The target is glycosyl-4,4'-diaponeurosporenoate acyltransferase from Staphylococcus, an enzyme of carotenoid pigment synthesis.

Target sequence: MKTMKKYIKTAFFCSMYWLIVQLNIANLGTRIPDKYFRQKYIIFKSFNFEKHGKFWNKWFYVRKWKHKILDGHQLNQNIYDQRHLMTINTDEIEKMIIETKRAELIHWISILPVIIFNKGPRLVKYINIFYAMIANVPIIIVQRYNRPRLTQLLRILKRKGERHD

Starting nanobody (VHH) sequence: QLQLVESGGGLVQPGGSLRLSCEASGSDLEDYVPAWYRQAPGKQRELVAWIVGPDVLSYADSVKGRFTISRDNAKNTVYLQMNSLRPEDTAIYYCAAIDLRIDTFTPHWGKGTPVTVSS

The site was mostly helical. It included a target stretch from Val142 to Lys160 that mixes hydrophobic, polar and basic side chains, a loop from Leu85 to Ile88, and the helical residues Lys54, Asn57, Glu92, Ile93 and Met96. Numbering is sequential along each chain and follows no antibody scheme. All structures and effects on binding are a prediction model's plausible estimates, and none was measured.

Each candidate made one replacement in the parent sequence, meaning the best design up to that point.

## Candidate 1: Glu30 to Leu

Replacing Glu30 with Leu in CDR1 was predicted to be severely damaging. The glutamate had hydrogen-bonded to target Asn57 and, through its backbone, to target Arg149. The leucine variant could not be placed reliably, so it is only an inference that a hydrophobic side chain suited this polar patch poorly.

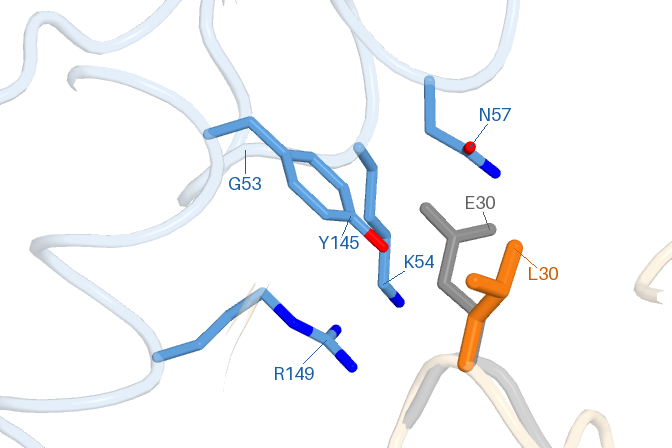
Glu30 to Leu laid onto the parent's pose, with the old side chain gray, the new one orange and target residues, including Lys54, Asn57, Tyr145 and Arg149, blue. Throughout, dashed lines are the polar contacts of just the one model drawn; the text follows the consensus of the predictions, so the two can differ.

## Candidate 2: Phe105 to Tyr

Phe105 to Tyr, in CDR3, ranked higher and was carried forward. Both rings lay against target Ile156, Leu157 and Lys160. The pose shifted, bringing binder Val56 against target Met96 and adding a backbone hydrogen bond from binder Asp103 to target Arg159. Tyrosine may have suited this partly charged surface by adding polarity while preserving aromatic packing.

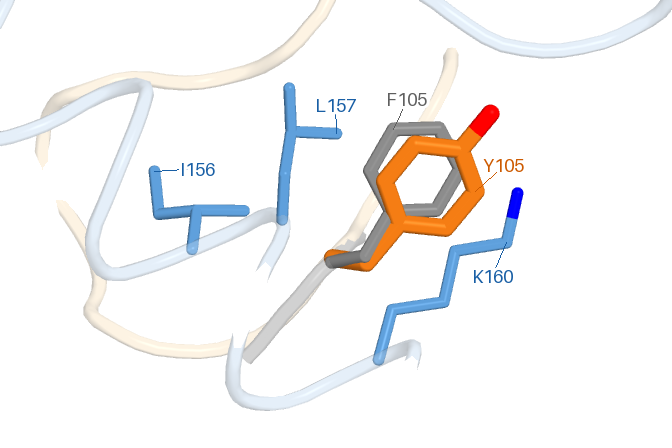
Phe105 to Tyr, with target Ile156, Leu157 and Lys160.

## Candidate 3: Asp31 to Glu

In CDR1, Asp31 to Glu was predicted to be tolerated without benefit, and the parent sequence stayed. The longer acid kept the salt bridge to target Lys54, so the extra reach apparently added nothing. Binder Asp103 lost its backbone hydrogen bond to target Arg159 at no evident cost.

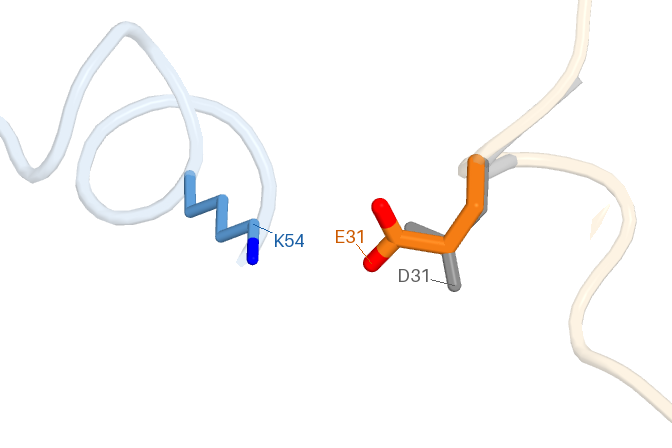
Asp31 to Glu, with target Lys54.

## Candidate 4: Asp99 to Gly

The calculation disfavored Asp99 to Gly in CDR3. Either residue only grazed target Ile156, but the pose moved. Binder Ile102 and Asp103 lost hydrogen bonds to target Gln152, and Asp103 also lost its backbone bond to target Arg159, while binder Tyr32 gained one to target Arg149. Glycine's flexibility may have loosened a loop shape that the neighboring residues needed.

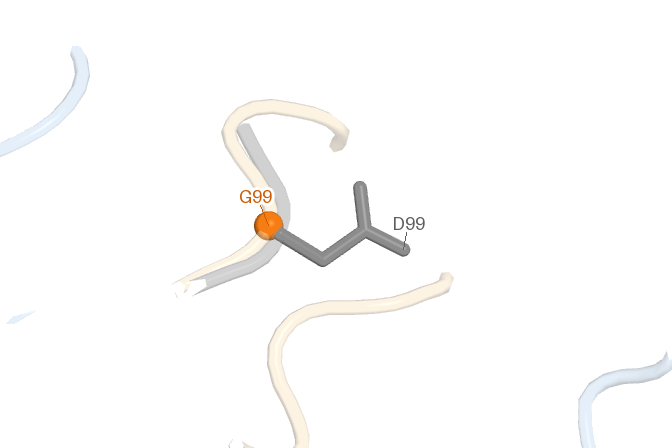
Asp99 to Gly, with the old binder laid onto the new pose.

## Candidate 5: Asp31 to Asn

Asp31 to Asn ranked about level with the parent sequence and was not kept. The pose shifted, and the neutral amide had no lasting contact in place of the salt bridge to target Lys54. Together with the glutamate result, this suggested that the bridge contributed little.

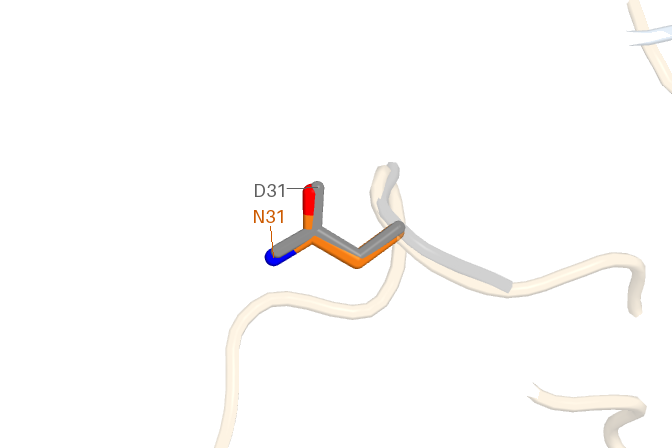
Asp31 to Asn, with the old binder superimposed on the new pose.

## Candidate 6: Val52 to Pro

Val52 to Pro, in CDR2, was far inferior by the score. Valine had rested against target Leu150 and made a backbone hydrogen bond to target Arg149, whereas proline only brushed target Leu150 and Leu153. In the altered pose, binder Leu47 lost target Leu85 and Ile88, binder Trp50 traded target Met96 for Leu153, and binder Pro54 met target Asn146. Proline's restricted backbone probably distorted CDR2 and disturbed the framework contacts with it.

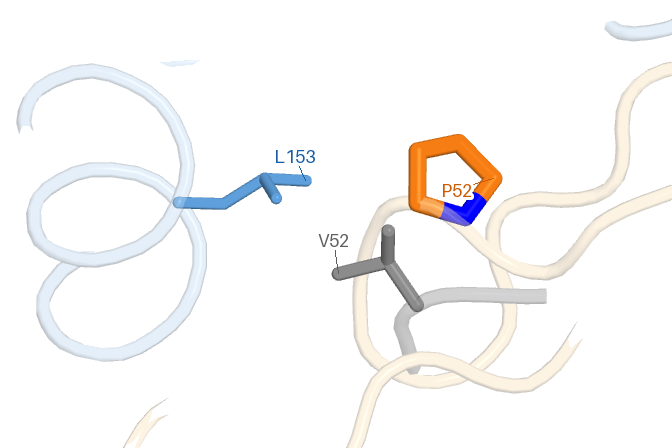
Val52 to Pro near target Leu153, with the old binder laid onto the new pose.

## Candidate 7: Leu57 to Thr

The CDR2 replacement Leu57 to Thr was predicted to be advantageous and entered the parent sequence. Both residues had only marginal contact with target Met96. Elsewhere, binder Glu30 gained a salt bridge to target Arg149 while losing its hydrogen bond to target Asn57 and its backbone bond to Arg149. Binder Val52 also lost its backbone bond to that arginine, and binder Trp109 settled against target Met86. The local contacts did not explain the gain, which may have been indirect.

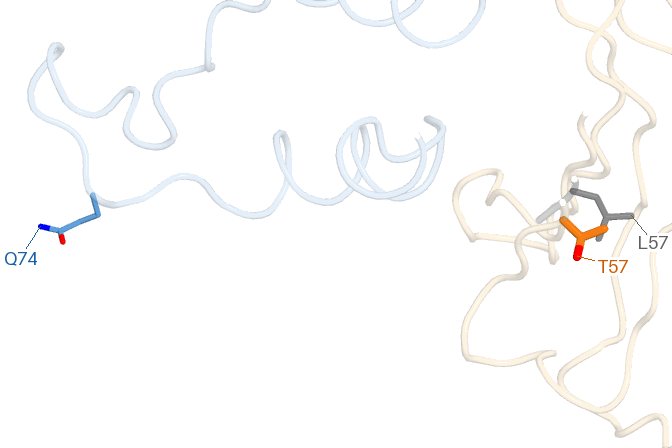
Leu57 to Thr, with target Gln74.

## Candidate 8: Asp55 to Ala

With Asp55 to Ala in CDR2, the design ranked lower. The aspartate had hydrogen-bonded to target Asn146, whereas alanine held no steady contact, and the pose shifted. A methyl group cannot accept a hydrogen bond, which plausibly accounted for the decline.

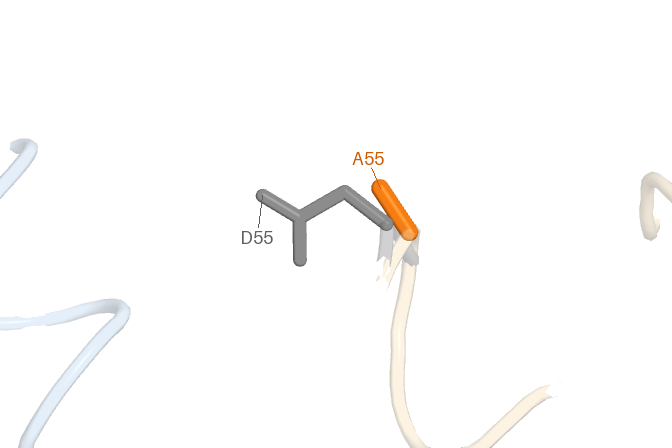
Asp55 to Ala, with the old binder overlaid on the new pose.

## Candidate 9: Leu100 to Val

Leu100 to Val, in CDR3, was strongly disfavored by the calculation. Leucine had fitted against target Arg149, Gln152 and Leu153, with a backbone hydrogen bond to Gln152. Valine retained only Leu153, and binder Trp109 parted from target Met86. Although also hydrophobic, valine is shorter and branches closer to the backbone, so it probably could not span this part of the helix.

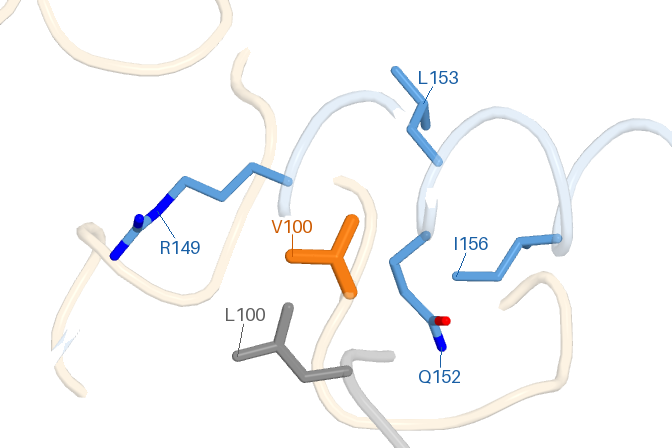
Leu100 to Val, with target Arg149, Gln152, Leu153 and Ile156.

## Candidate 10: Glu30 to Lys

Reversing a CDR1 charge with Glu30 to Lys was predicted to be damaging. In this parent sequence, glutamate had a hydrogen bond to target Tyr145 and a salt bridge to target Arg149. Lysine, in a shifted pose, made only a backbone hydrogen bond to that arginine. As with leucine, losing the carboxylate seemed the likely cause.

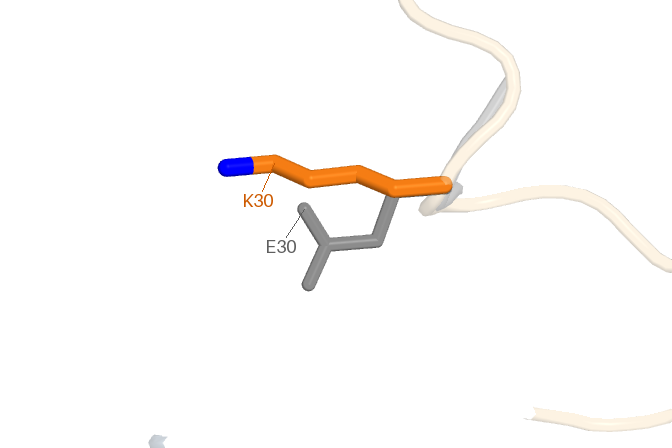
Glu30 to Lys, with the old binder laid onto the new pose.

## Candidate 11: Ser58 to Arg

Ser58 to Arg, in CDR2, was inferior by the score. Serine had hydrogen-bonded to target Glu92, and arginine formed a salt bridge there while lying against target Glu92 and Met96. Binder Trp50 also reached target Leu153. However, binder Glu30 exchanged its salt bridge with target Arg149 for a backbone hydrogen bond, and binder Arg71 came near that same positive residue. These electrostatic costs may have outweighed the local gain.

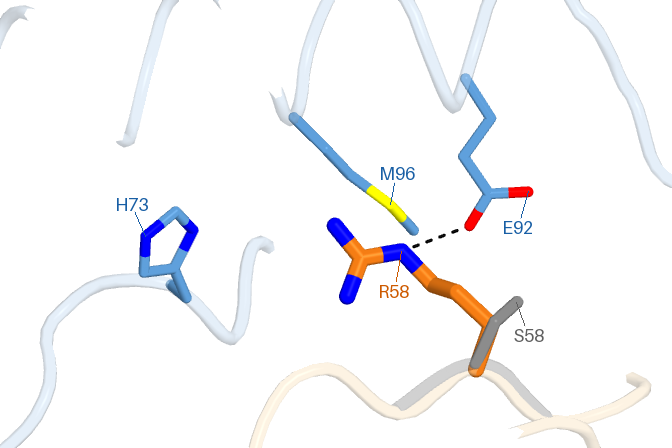
Ser58 to Arg near target His73, Glu92 and Met96, with the old binder laid onto the new pose.

## Candidate 12: Pro54 to Ile

The calculation favored Pro54 to Ile in CDR2, and this candidate became the parent sequence. Proline had leaned on target Tyr145. Isoleucine kept that contact, reached target Val142 and made a backbone hydrogen bond to target Asn146, while binder Glu30 regained its bond to target Asn57. A larger hydrophobic side chain and a backbone freed from the proline ring could both have helped.

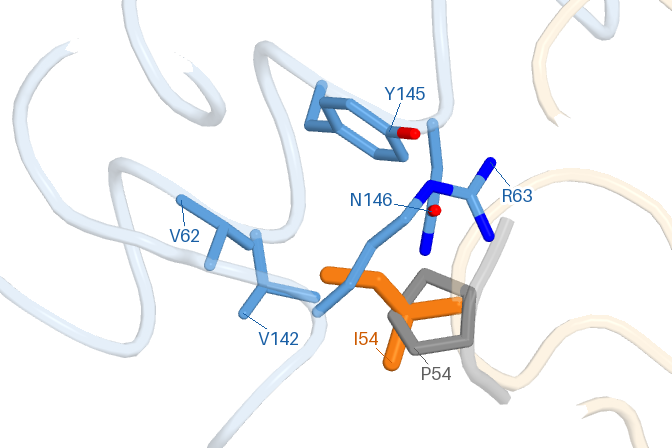
Pro54 to Ile near target Val142, Tyr145 and Asn146, with the old binder laid onto the new pose.

## Candidate 13: Val33 to Ala

Val33 to Ala, in CDR1, left the ranking essentially unchanged and was not adopted. Alanine still touched target Leu153, suggesting that valine's extra bulk was dispensable. Binder Ile98 gained contact with target Ile156, and binder Asp103 lost its salt bridge to target Arg155.

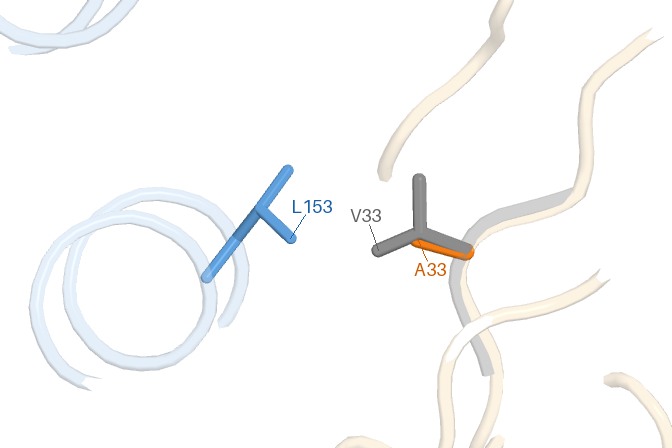
Val33 to Ala, with target Leu153.

## Candidate 14: Asp55 to Ile

Changing Asp55 to Ile in CDR2 gave a design that ranked lower. The hydrogen bond to target Asn146 disappeared, and isoleucine merely skimmed target Gln74. Since both small and large nonpolar side chains were disfavored, the missing polar group seemed to matter more than size.

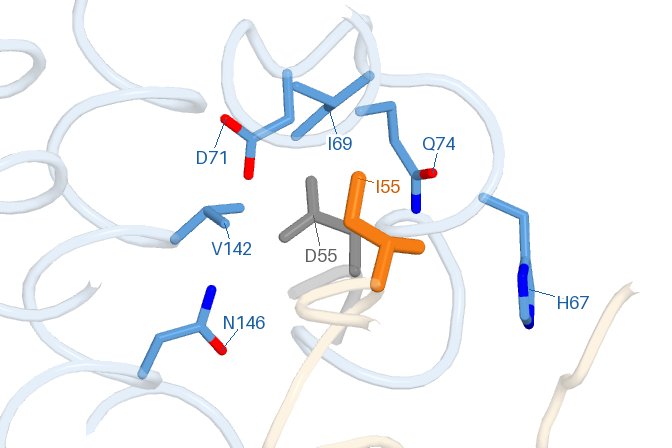
Asp55 to Ile, with target residues including Gln74, Val142 and Asn146.

## Candidate 15: Ile102 to Trp

Ile102 to Trp, in CDR3, was predicted to be tolerated but did not displace the parent sequence. Both residues hydrogen-bonded to target Gln152 through the backbone, which may explain why the side chain mattered little. A new contact between binder Asp55 and target Lys66 brought no evident advantage.

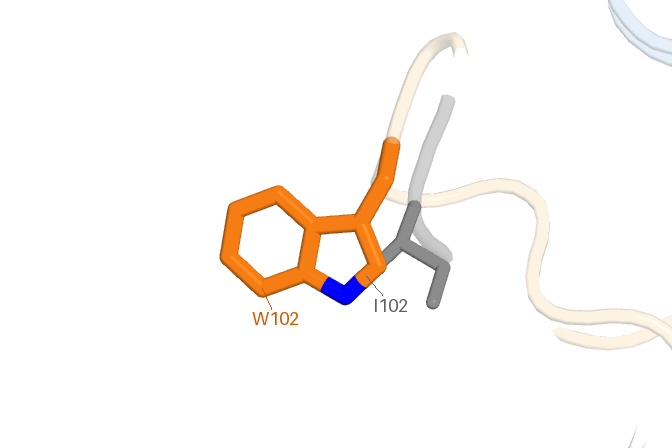
Ile102 to Trp in close-up.

## The best design and what the predictions favor

Candidate 12 was best overall, combining Phe105 to Tyr, Leu57 to Thr and Pro54 to Ile. It ranked far higher than the start, and its interface was predicted with moderate confidence.

Final sequence: QLQLVESGGGLVQPGGSLRLSCEASGSDLEDYVPAWYRQAPGKQRELVAWIVGIDVTSYADSVKGRFTISRDNAKNTVYLQMNSLRPEDTAIYYCAAIDLRIDTYTPHWGKGTPVTVSS

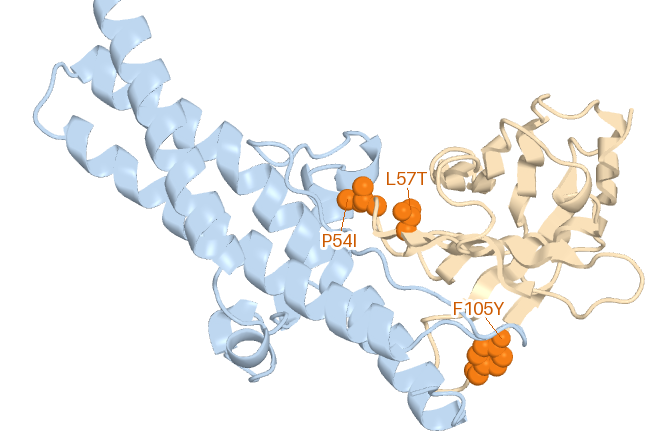
The final complex, with the target pale blue, the binder pale orange and the changed side chains Ile54, Thr57 and Tyr105 as orange spheres.

The predictions favor hydrophobic coverage of the target's helical stretch from Val142 to Lys160. On the binder, that means isoleucine at 54, valine at 52, leucine's reach at 100 and tyrosine at 105. Binder Tyr37, Leu47, Trp50 and Val56 covered the target patch from Met86 to Met96, and binder Asp103 paired with target Arg155 and Arg159, although none of these was varied.

Around that core, the predictions favor an acid at binder position 30 facing target Arg149, aspartate at 55 facing target Asn146, serine at 58 facing target Glu92, and threonine over leucine at 57. Binder positions 31, 33 and 102 tolerated the replacements tried. The calculations argue against proline at 52, glycine at 99, valine at 100, arginine at 58, nonpolar side chains at 30 or 55, and a positive charge at 30.